The starting design was an 83-residue helical minibinder, modelled against a bacterial SnoaL-like domain-containing protein.

Target sequence: MKIELPEPLASYLAAEKITDTEVLERCFAKDATVRDEGQTYKGLEAIKSWKQASQAKYQYSIEPLSSSQEGQTVTLLARLTGNFPGSPVELSYTVVLVDDKIASLEIR

Starting binder sequence: GLSPNERFVRAVKRLLAKASPEDKARAKERPPYSKSRFARAFYREQGVEALPDDVLDEVDRAYKEMFESGDPDAVLARLRRFL

Backbone model:
């Protein structure tokens, strides 16, 4: 079953598979934040650096399992399969959308 | 044979098999141990917070090193000393 996602999140996840960081400028608000692994990354340059470091460290594919949206907040459960111990695992993405862009992303 | 990552998971499961029911109940009340997104998900699924603190510290260190080390056998040997 295919999970339908708002366009900036769908594009972000597709870039995750294709490793195209230029798409981040189209997906994220200029002042967006990402919270991952206990760190907060603010603004497009920090988010690009975070993404490049994550891609250098991890190799995985993402399968959306379920999503829900309440107001401007999307919660996505995804299965990640990759080169890490315990693969596959399930991660939760909490995404806040503003003006059809990602204003914040938290991965848990 | 098993891959290095599968051998790591097997070792963690053997350590967890030694945990008492009281240890497992206590683990439910602990905050997430690791900042790594994949380690946290794996630990949550397996209940590794039931392990004694020194064992859990080694499991978390080993998890990261399996990801980054060129010598998975050395990592596994260190972890297996707790078995």
């Amino acid at each position: 079953m295919k999970i339908e996602l708002p366009e900036p999140l769908a594009s972000y996840l597709a870039a995750e598979k294709i490793t195209d960081t230029e798409v981040l400028e189209r997906c994220f608000a200029k002042d967006a934040t990402v919270r991952d692994e206990g760190q907060t990354y603010k603004g497009l340059e920090a988010i690009k650096s975070w993404k490049q470091a994550s891609q250098a460290k991890y190799q995985y594919s993402i399968e959306p399992l379920s999503s829900s949206q309440e107001g401007q907040t999307v919660t996505l459960l995804a299965r990640l399969t990759g080169n890490f111990p315990g693969s596959p695992v399930e991660l939760s993405y909490t995404v806040v959308l503003v003006d059809d862009k990602i204003a914040s992303l938290e991965i848990r | 044979g098993l891959s290095p990552n599968e051998r790591f998971v097997r070792a963690v499961k053997r350590l967890l098999a030694k945990a008492s029911p009281e240890d497992k109940a206590r683990a439910k009340e602990r905050p997430p141990y690791s900042k790594s997104r994949f380690a946290r998900a794996f630990y949550r699924e397996q209940g590794v917070e039931a392990l004694p603190d020194d064992v859990l510290d080694e499991v978390d260190r080993a998890y990261k090193e399996m990801f980054e080390s060129g010598d998975p056998d050395a990592v596994l040997a260190r972890l297996r000393r707790f078995l």

The binder's third helix lay across the site. From it, Arg37 reached the target's Asp36, Glu37 and Ser54, while Phe38 sat among aromatic and aliphatic side chains. Phe8 in helix 1, Phe42 in helix 3, and Tyr63 and Phe67 in helix 4 gathered around the target loop running from Asn83 to Gly86. All structures and outcomes here come from a prediction model, and real binding may differ.

## Val9Ser and Phe38Val

In the binder's first helix, Val9 only grazed the target's Gly86, whereas Phe38 nestled against target residues Tyr58, Tyr60, Leu80, Phe84, Val89 and Leu91. Changing them to serine and valine gave a mutant that ranked far worse than the start, and the model could not place it reliably. Valine was probably too short to fill the hydrophobic pocket, although Val9Ser may have contributed.

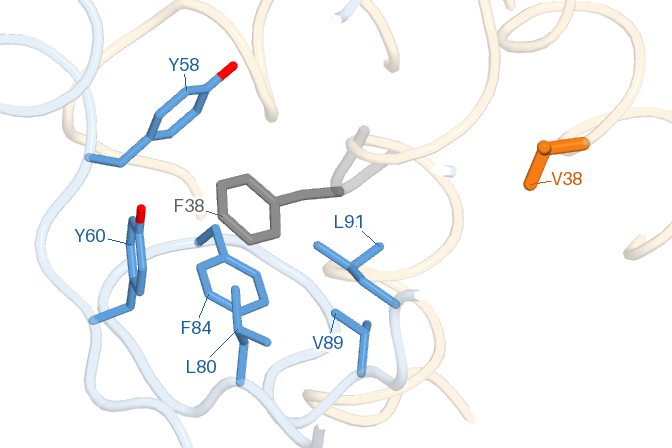
Phe38Val overlaid on the earlier pose near target Tyr58, Tyr60 and Phe84, with the old side chain gray, the new one orange and target residues blue. In every panel, a dashed line is a polar contact in that particular model; a bond that most other predictions lack is treated as absent in the text.

## Phe42Thr and Tyr63Ile

This mutant replaced two binder rings: Phe42, which rested on the target's Gly86, and Tyr63, which lay against Pro85 and hydrogen-bonded to its backbone. It came out far behind in the prediction, with no dependable binding position. The shorter side chains plausibly covered the loop poorly, and isoleucine had no hydroxyl to offer, but the two effects could not be separated.

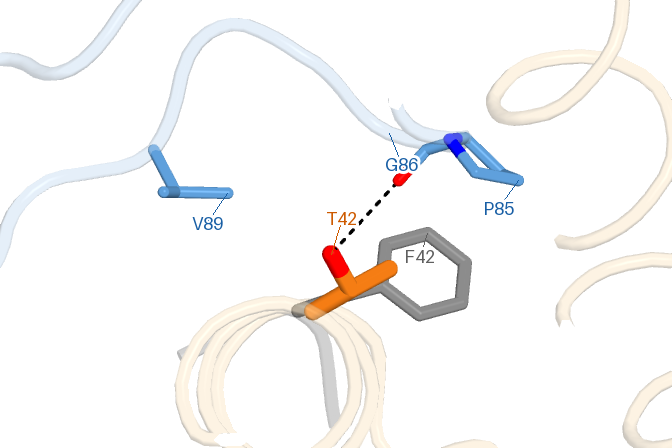
Phe42Thr beside target Pro85, Gly86 and Val89.

## Arg37Leu

Leucine replaced the binder's Arg37, which formed a salt bridge with target Asp36, a backbone hydrogen bond with Glu37 and a hydrogen bond to Ser54, while also touching Leu91 and Ile107. This single mutation was predicted to be severely damaging. No convincing complex emerged, suggesting that hydrophobic contact could not substitute for arginine's reach, charge and hydrogen bonding.

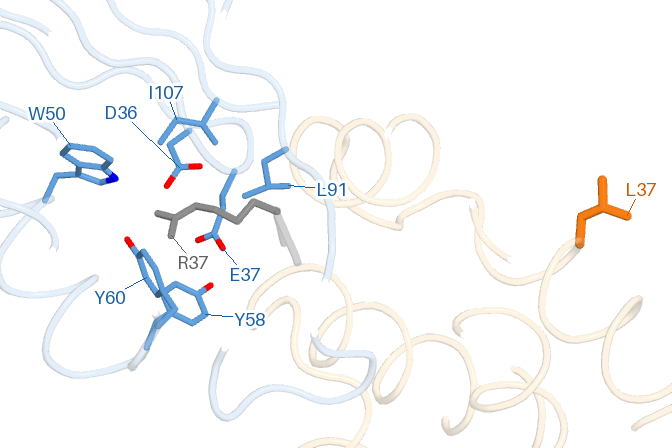
Arg37Leu overlaid on the earlier pose, with target Asp36, Glu37, Leu91 and Ile107.

## Asn5Tyr and Ser36Asn

Both binder positions sat at the rim: Asn5 in helix 1 brushed the target's Phe84 and Pro85, and Ser36, just before helix 3, brushed Glu37 and Tyr58. With tyrosine and asparagine in their places, the mutant ranked better and became the running best.

Tyr5 now lay against target Asn83, Phe84 and Pro85, and Asn36 hydrogen-bonded to target Tyr58. The binder's Arg40 also gained a hydrogen bond to the backbone of target Ile107. Larger side chains seemed to turn glancing contacts into fuller ones, though neither mutation could claim the gain alone.

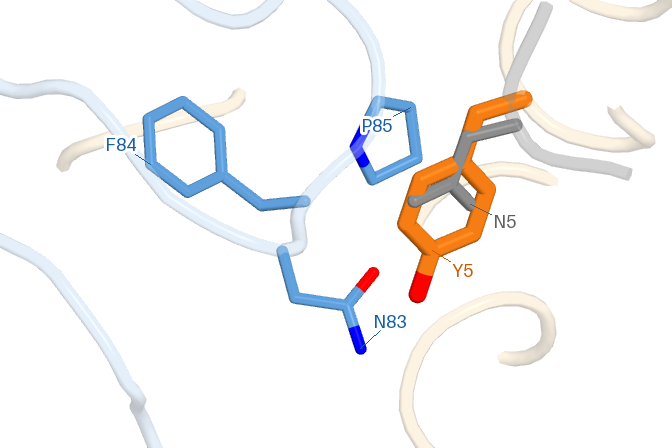
Asn5Tyr with target Asn83, Phe84 and Pro85.

## Lys35Glu and Arg40Asp

Two positive binder residues became negative. Lys35, in a loop, had skimmed the target's Glu37, while Arg40 in helix 3 had bonded to the Ile107 backbone and leaned on Arg108. The pair was predicted to be tolerated, ranking about level with the running best, and was not carried forward.

Glu35 stayed marginal, Asp40 made no lasting contact, and the binder's Arg44 came near the like-charged target Arg108. Arg40's contacts appeared dispensable in this setting.

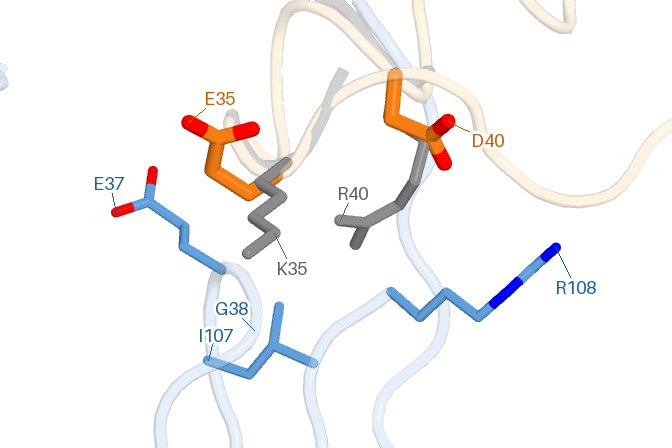
Arg40Asp and Lys35Glu with target Glu37, Gly38, Ile107 and Arg108.

## Val9Ala and Tyr63Ser

Here the binder's Val9, at the edge of target Gly86, shrank to alanine, and Tyr63, the partner of target Pro85, shrank to serine. The result was far inferior by the score, and its placement was uncertain. Serine kept a hydroxyl but probably could not reach the backbone or cover the proline as tyrosine had. A cost from Val9Ala could not be excluded.

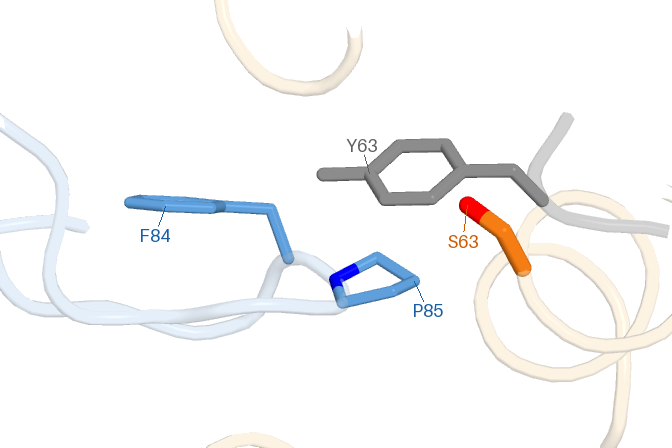
Tyr63Ser beside target Phe84 and Pro85.

## Asn36Glu and Phe67Met

In the running best, Asn36 hydrogen-bonded to target Tyr58, and Phe67 contacted target Tyr58, Phe84 and Pro85. Substituting glutamate and methionine put the mutant far behind, without a trustworthy docking arrangement. A new negative charge near the target's Glu37 may have been unfavorable, as may a flexible chain in place of a rigid ring.

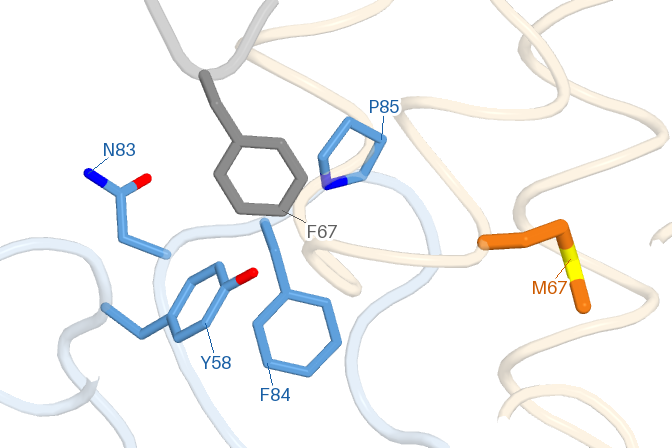
Phe67Met overlaid on the earlier pose, with target Tyr58, Asn83, Phe84 and Pro85.

## Arg40Trp and Ala41Val

These mutations added bulk to binder helix 3, where Arg40 met the target's Ile107 and Arg108, and Ala41 sat against Val89. Together they were predicted to be highly damaging, and the model settled on no clear binding mode. Since Arg40 had been replaced earlier without evident cost, crowding against the target's strands, from either new residue, seemed likelier than a need for arginine.

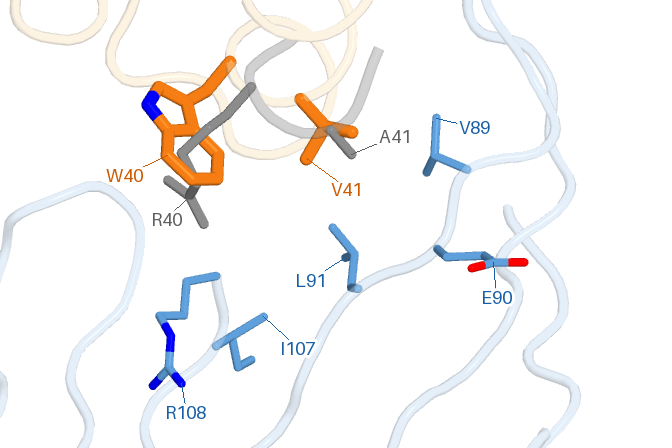
Ala41Val and Arg40Trp with target Val89, Leu91, Ile107 and Arg108.

## Lys35Leu and Phe42Ile

Aliphatic side chains replaced the binder's Lys35, which scarcely reached target Glu37, and Phe42, which covered target Gly86. The mutant ranked far worse and could not be positioned with confidence. Suspicion fell mainly on Phe42Ile, because position 35 had already accepted glutamate, but this pairing did not isolate it.

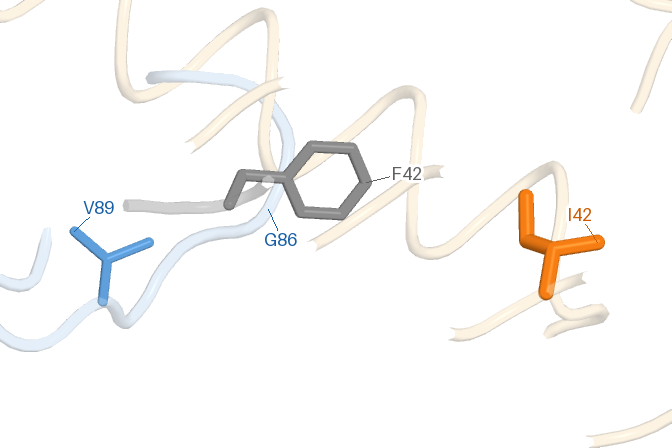
Phe42Ile overlaid on the earlier pose, beside target Gly86 and Val89.

## Lys35Met and Arg37Pro

The binder's peripheral Lys35 became methionine, and Arg37, still engaged with target Asp36, Glu37 and Ser54, became proline. By the score, this mutant was greatly inferior. It yielded no reliable complex, consistent with the earlier loss of Arg37. Proline also lacks a backbone NH and restricts local geometry, which may have added to the cost.

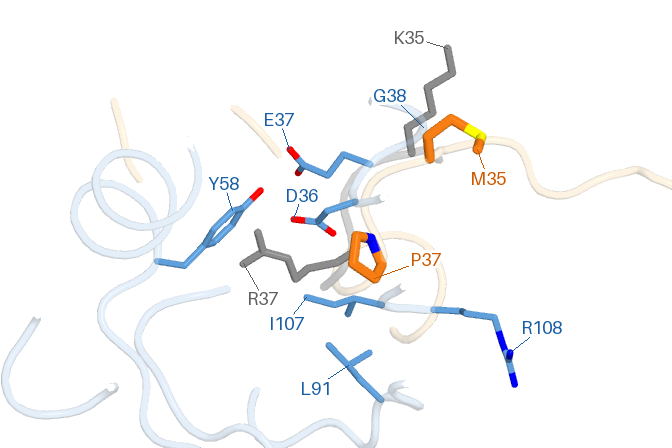
Arg37Pro and Lys35Met with target Asp36, Glu37, Tyr58 and Leu91.

## Glu45Asp

Glu45, farther along binder helix 3, made only fleeting contact with target Pro88 and Val89. Shortened to aspartate, it came out behind the running best. Asp45 had no consistent target contact, but so small a change hardly explained the result. Aspartate's weaker preference for helices was one possible cause.

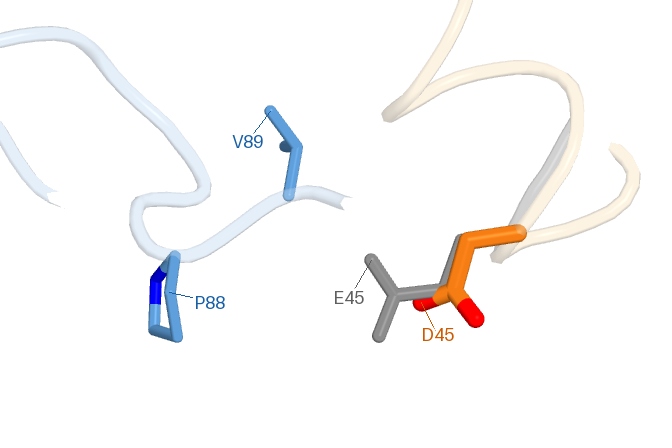
Glu45Asp near target Pro88 and Val89.

## Phe42Ala

This mutation alone removed the binder ring that lay over target Gly86. It ranked far worse, leaving the model unsure where the binder belonged. Glycine has no side chain, so a broad, flat ring can rest directly on its backbone. A need for that cover would also fit the mutants carrying threonine or isoleucine here.

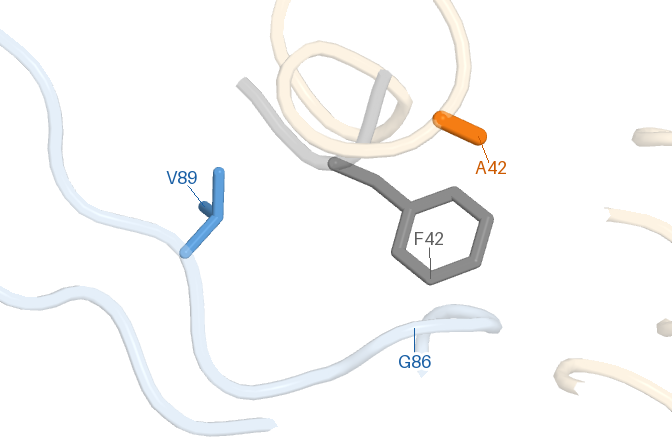
Phe42Ala beside target Gly86 and Val89.

## Ala41Asp

Aspartate took the place of the binder's Ala41, whose methyl group touched target Val89. The change was predicted to be strongly damaging.

Asp41 still met Val89, and the binder's Arg37 and Arg40 gained contacts with target Asp36 and the Arg108 backbone, respectively. In helix 1, however, Tyr5 lost target Asn83 and Phe84, and Phe8 lost Pro85. A charge pressed against a hydrophobic surface was probably costly and may have shifted the whole binder.

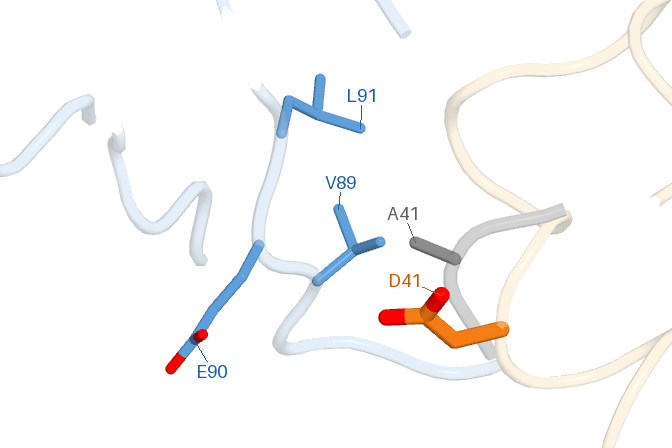
Ala41Asp with target Val89, Glu90 and Leu91.

## Phe67Val

On binder helix 4, valine replaced Phe67, which had touched target Tyr58, Phe84 and Pro85. The mutant came out ahead in the prediction and took over as the running best.

Val67 contacted target Lys57, Tyr58 and Pro85, while the binder's Arg37 traded contact with Tyr58 for closer contact with Asp36. A compact hydrophobic side chain may have let the helices settle more comfortably, even without reaching Phe84.

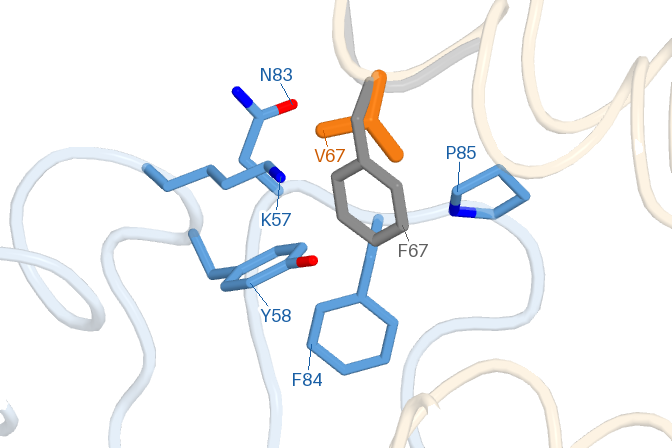
Phe67Val with target Lys57, Tyr58, Phe84 and Pro85.

## Val67Trp

The binder's new Val67, lying against target Lys57, Tyr58 and Pro85, was changed to tryptophan. This ranked worse, so valine stayed.

Trp67 touched target Tyr58, Phe84 and Pro85 and hydrogen-bonded to the Asn83 backbone. Elsewhere, the binder's Glu68 lost a salt bridge to target Lys57, and Arg37 lost its snug fit against Asp36, returning to Tyr58. The large ring seemed to buy local contacts at the expense of the surrounding interface.

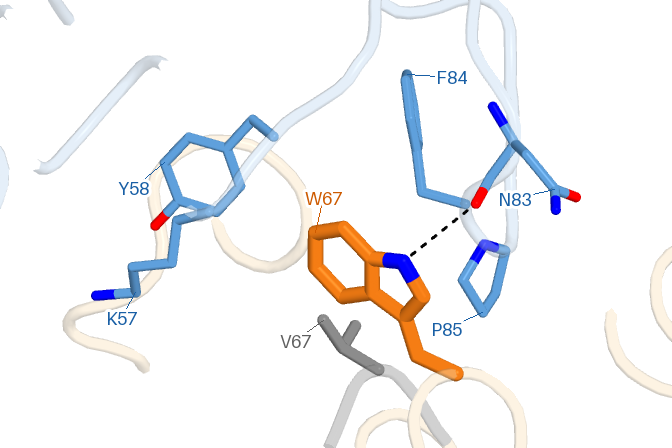
Val67Trp with target Lys57, Tyr58, Asn83, Phe84 and Pro85.

## Ala11Leu and Tyr33Lys

Neither Ala11 in binder helix 1 nor Tyr33 in a binder loop had any persistent contact with the target. Changing them to leucine and lysine was predicted to be advantageous, and both mutations joined the running best.

The new residues also stayed clear of the target, although the binder's Ala41 gained contact with target Leu91. Direct contacts did not explain the gain; either mutation may have subtly adjusted the binder's own fold.

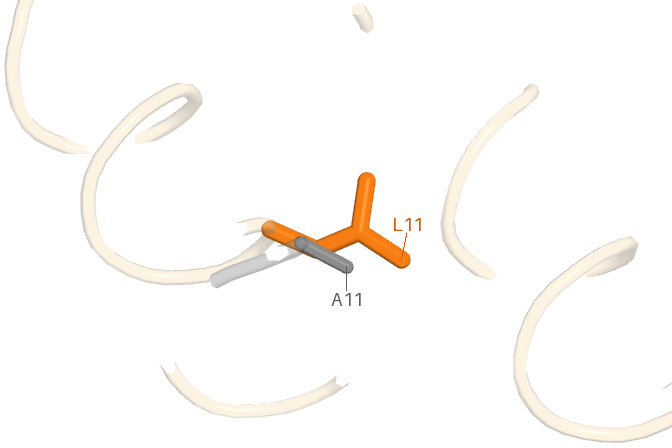
Ala11Leu, with no target residue close enough to be drawn.

## Tyr5Ile

Isoleucine replaced the binder's Tyr5, which spanned target Asn83, Phe84 and Pro85. The mutant was far inferior by the score.

Ile5 reached only Pro85, and the binder's Ala41 lost target Leu91. New contacts, from binder Val9 to Pro85 and a salt bridge from Arg37 to target Glu37, did not compensate. Tyrosine's broad ring probably covered the loop in a way that a shorter, branched side chain could not.

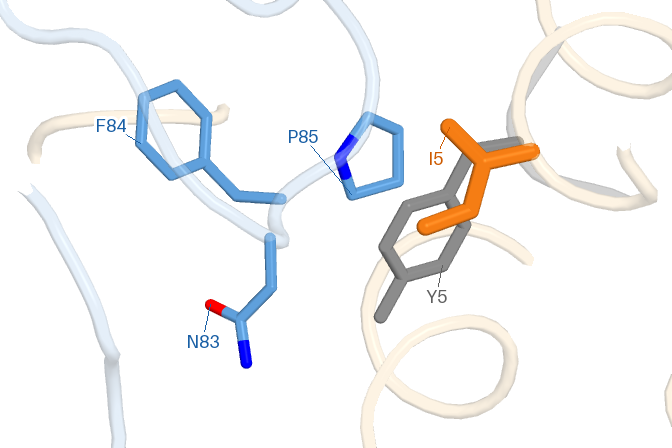
Tyr5Ile with target Asn83, Phe84 and Pro85.

## Arg37Tyr and Arg44Tyr

Two arginines in binder helix 3 became tyrosines. Arg37 had engaged target Asp36, Glu37, Ser54 and Leu91, and Arg44 had hydrogen-bonded to the backbone of target Glu90. This mutant fell far behind the running best, with no credible placement. Tyrosine could not form the Asp36 salt bridge, a likely problem shared by every replacement of Arg37, though Arg44Tyr may also have mattered.

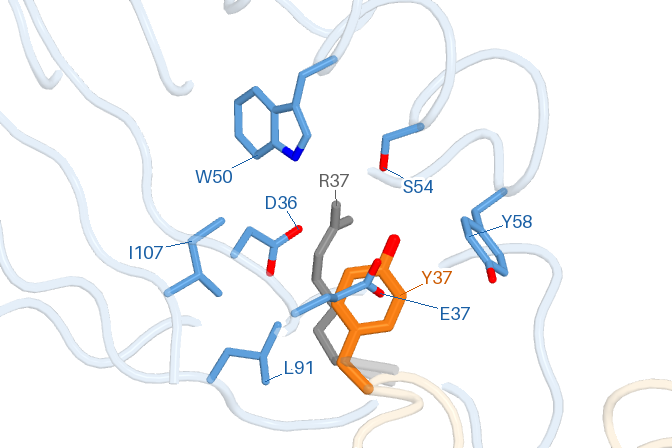
Arg37Tyr overlaid on the earlier pose, with target Asp36, Glu37, Ser54 and Leu91.

## The final design and what the predictions favor

The best design overall carried Asn5Tyr, Ala11Leu, Tyr33Lys, Ser36Asn and Phe67Val. It ranked far better than the start, and its interface was predicted with confidence.

Final binder sequence: GLSPYERFVRLVKRLLAKASPEDKARAKERPPKSKNRFARAFYREQGVEALPDDVLDEVDRAYKEMVESGDPDAVLARLRRFL

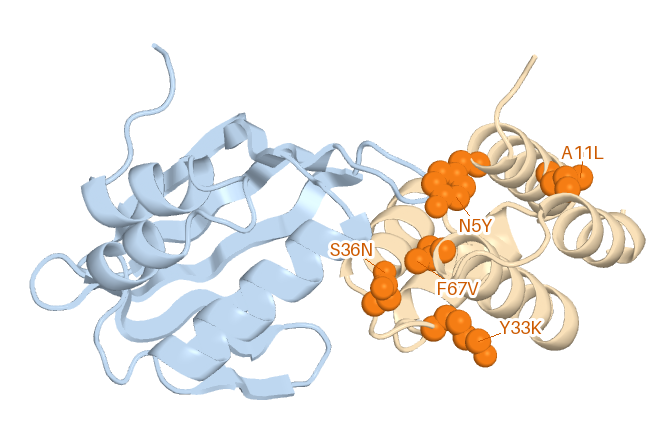
The whole final complex, with the target pale blue, the binder pale orange and side chains that differ from the start as orange spheres.

The predictions favor a binder with a charged anchor beside a hydrophobic one. Position 37 calls for arginine, reaching the target's Asp36 and Ser54. Position 38 appears to need a large hydrophobic residue such as phenylalanine for the pocket of target Tyr58, Tyr60, Leu80 and Phe84, although it was never changed alone.

Around the target's Asn83 to Gly86 loop, they favor aromatic cover from the binder's Tyr5 and Phe42, each supported by a single mutation, and probably from Tyr63 with its hydrogen bond to the Pro85 backbone. Compact nonpolar residues suit binder positions 41 and 67: alanine against target Val89 and Leu91, and valine against Tyr58 and Pro85. At the rim, the modelled links from binder Asn36 to target Glu37 and Tyr58, Arg44 to the Glu90 backbone, and Glu68 to Lys57 seem worth keeping, though their separate value is unknown.

The predictions argue against replacing the binder's Arg37, trimming the rings at positions 5, 38, 42 and 63, putting a negative charge at 41, shortening Glu45, or placing a bulky ring at 67, even when that ring adds a hydrogen bond.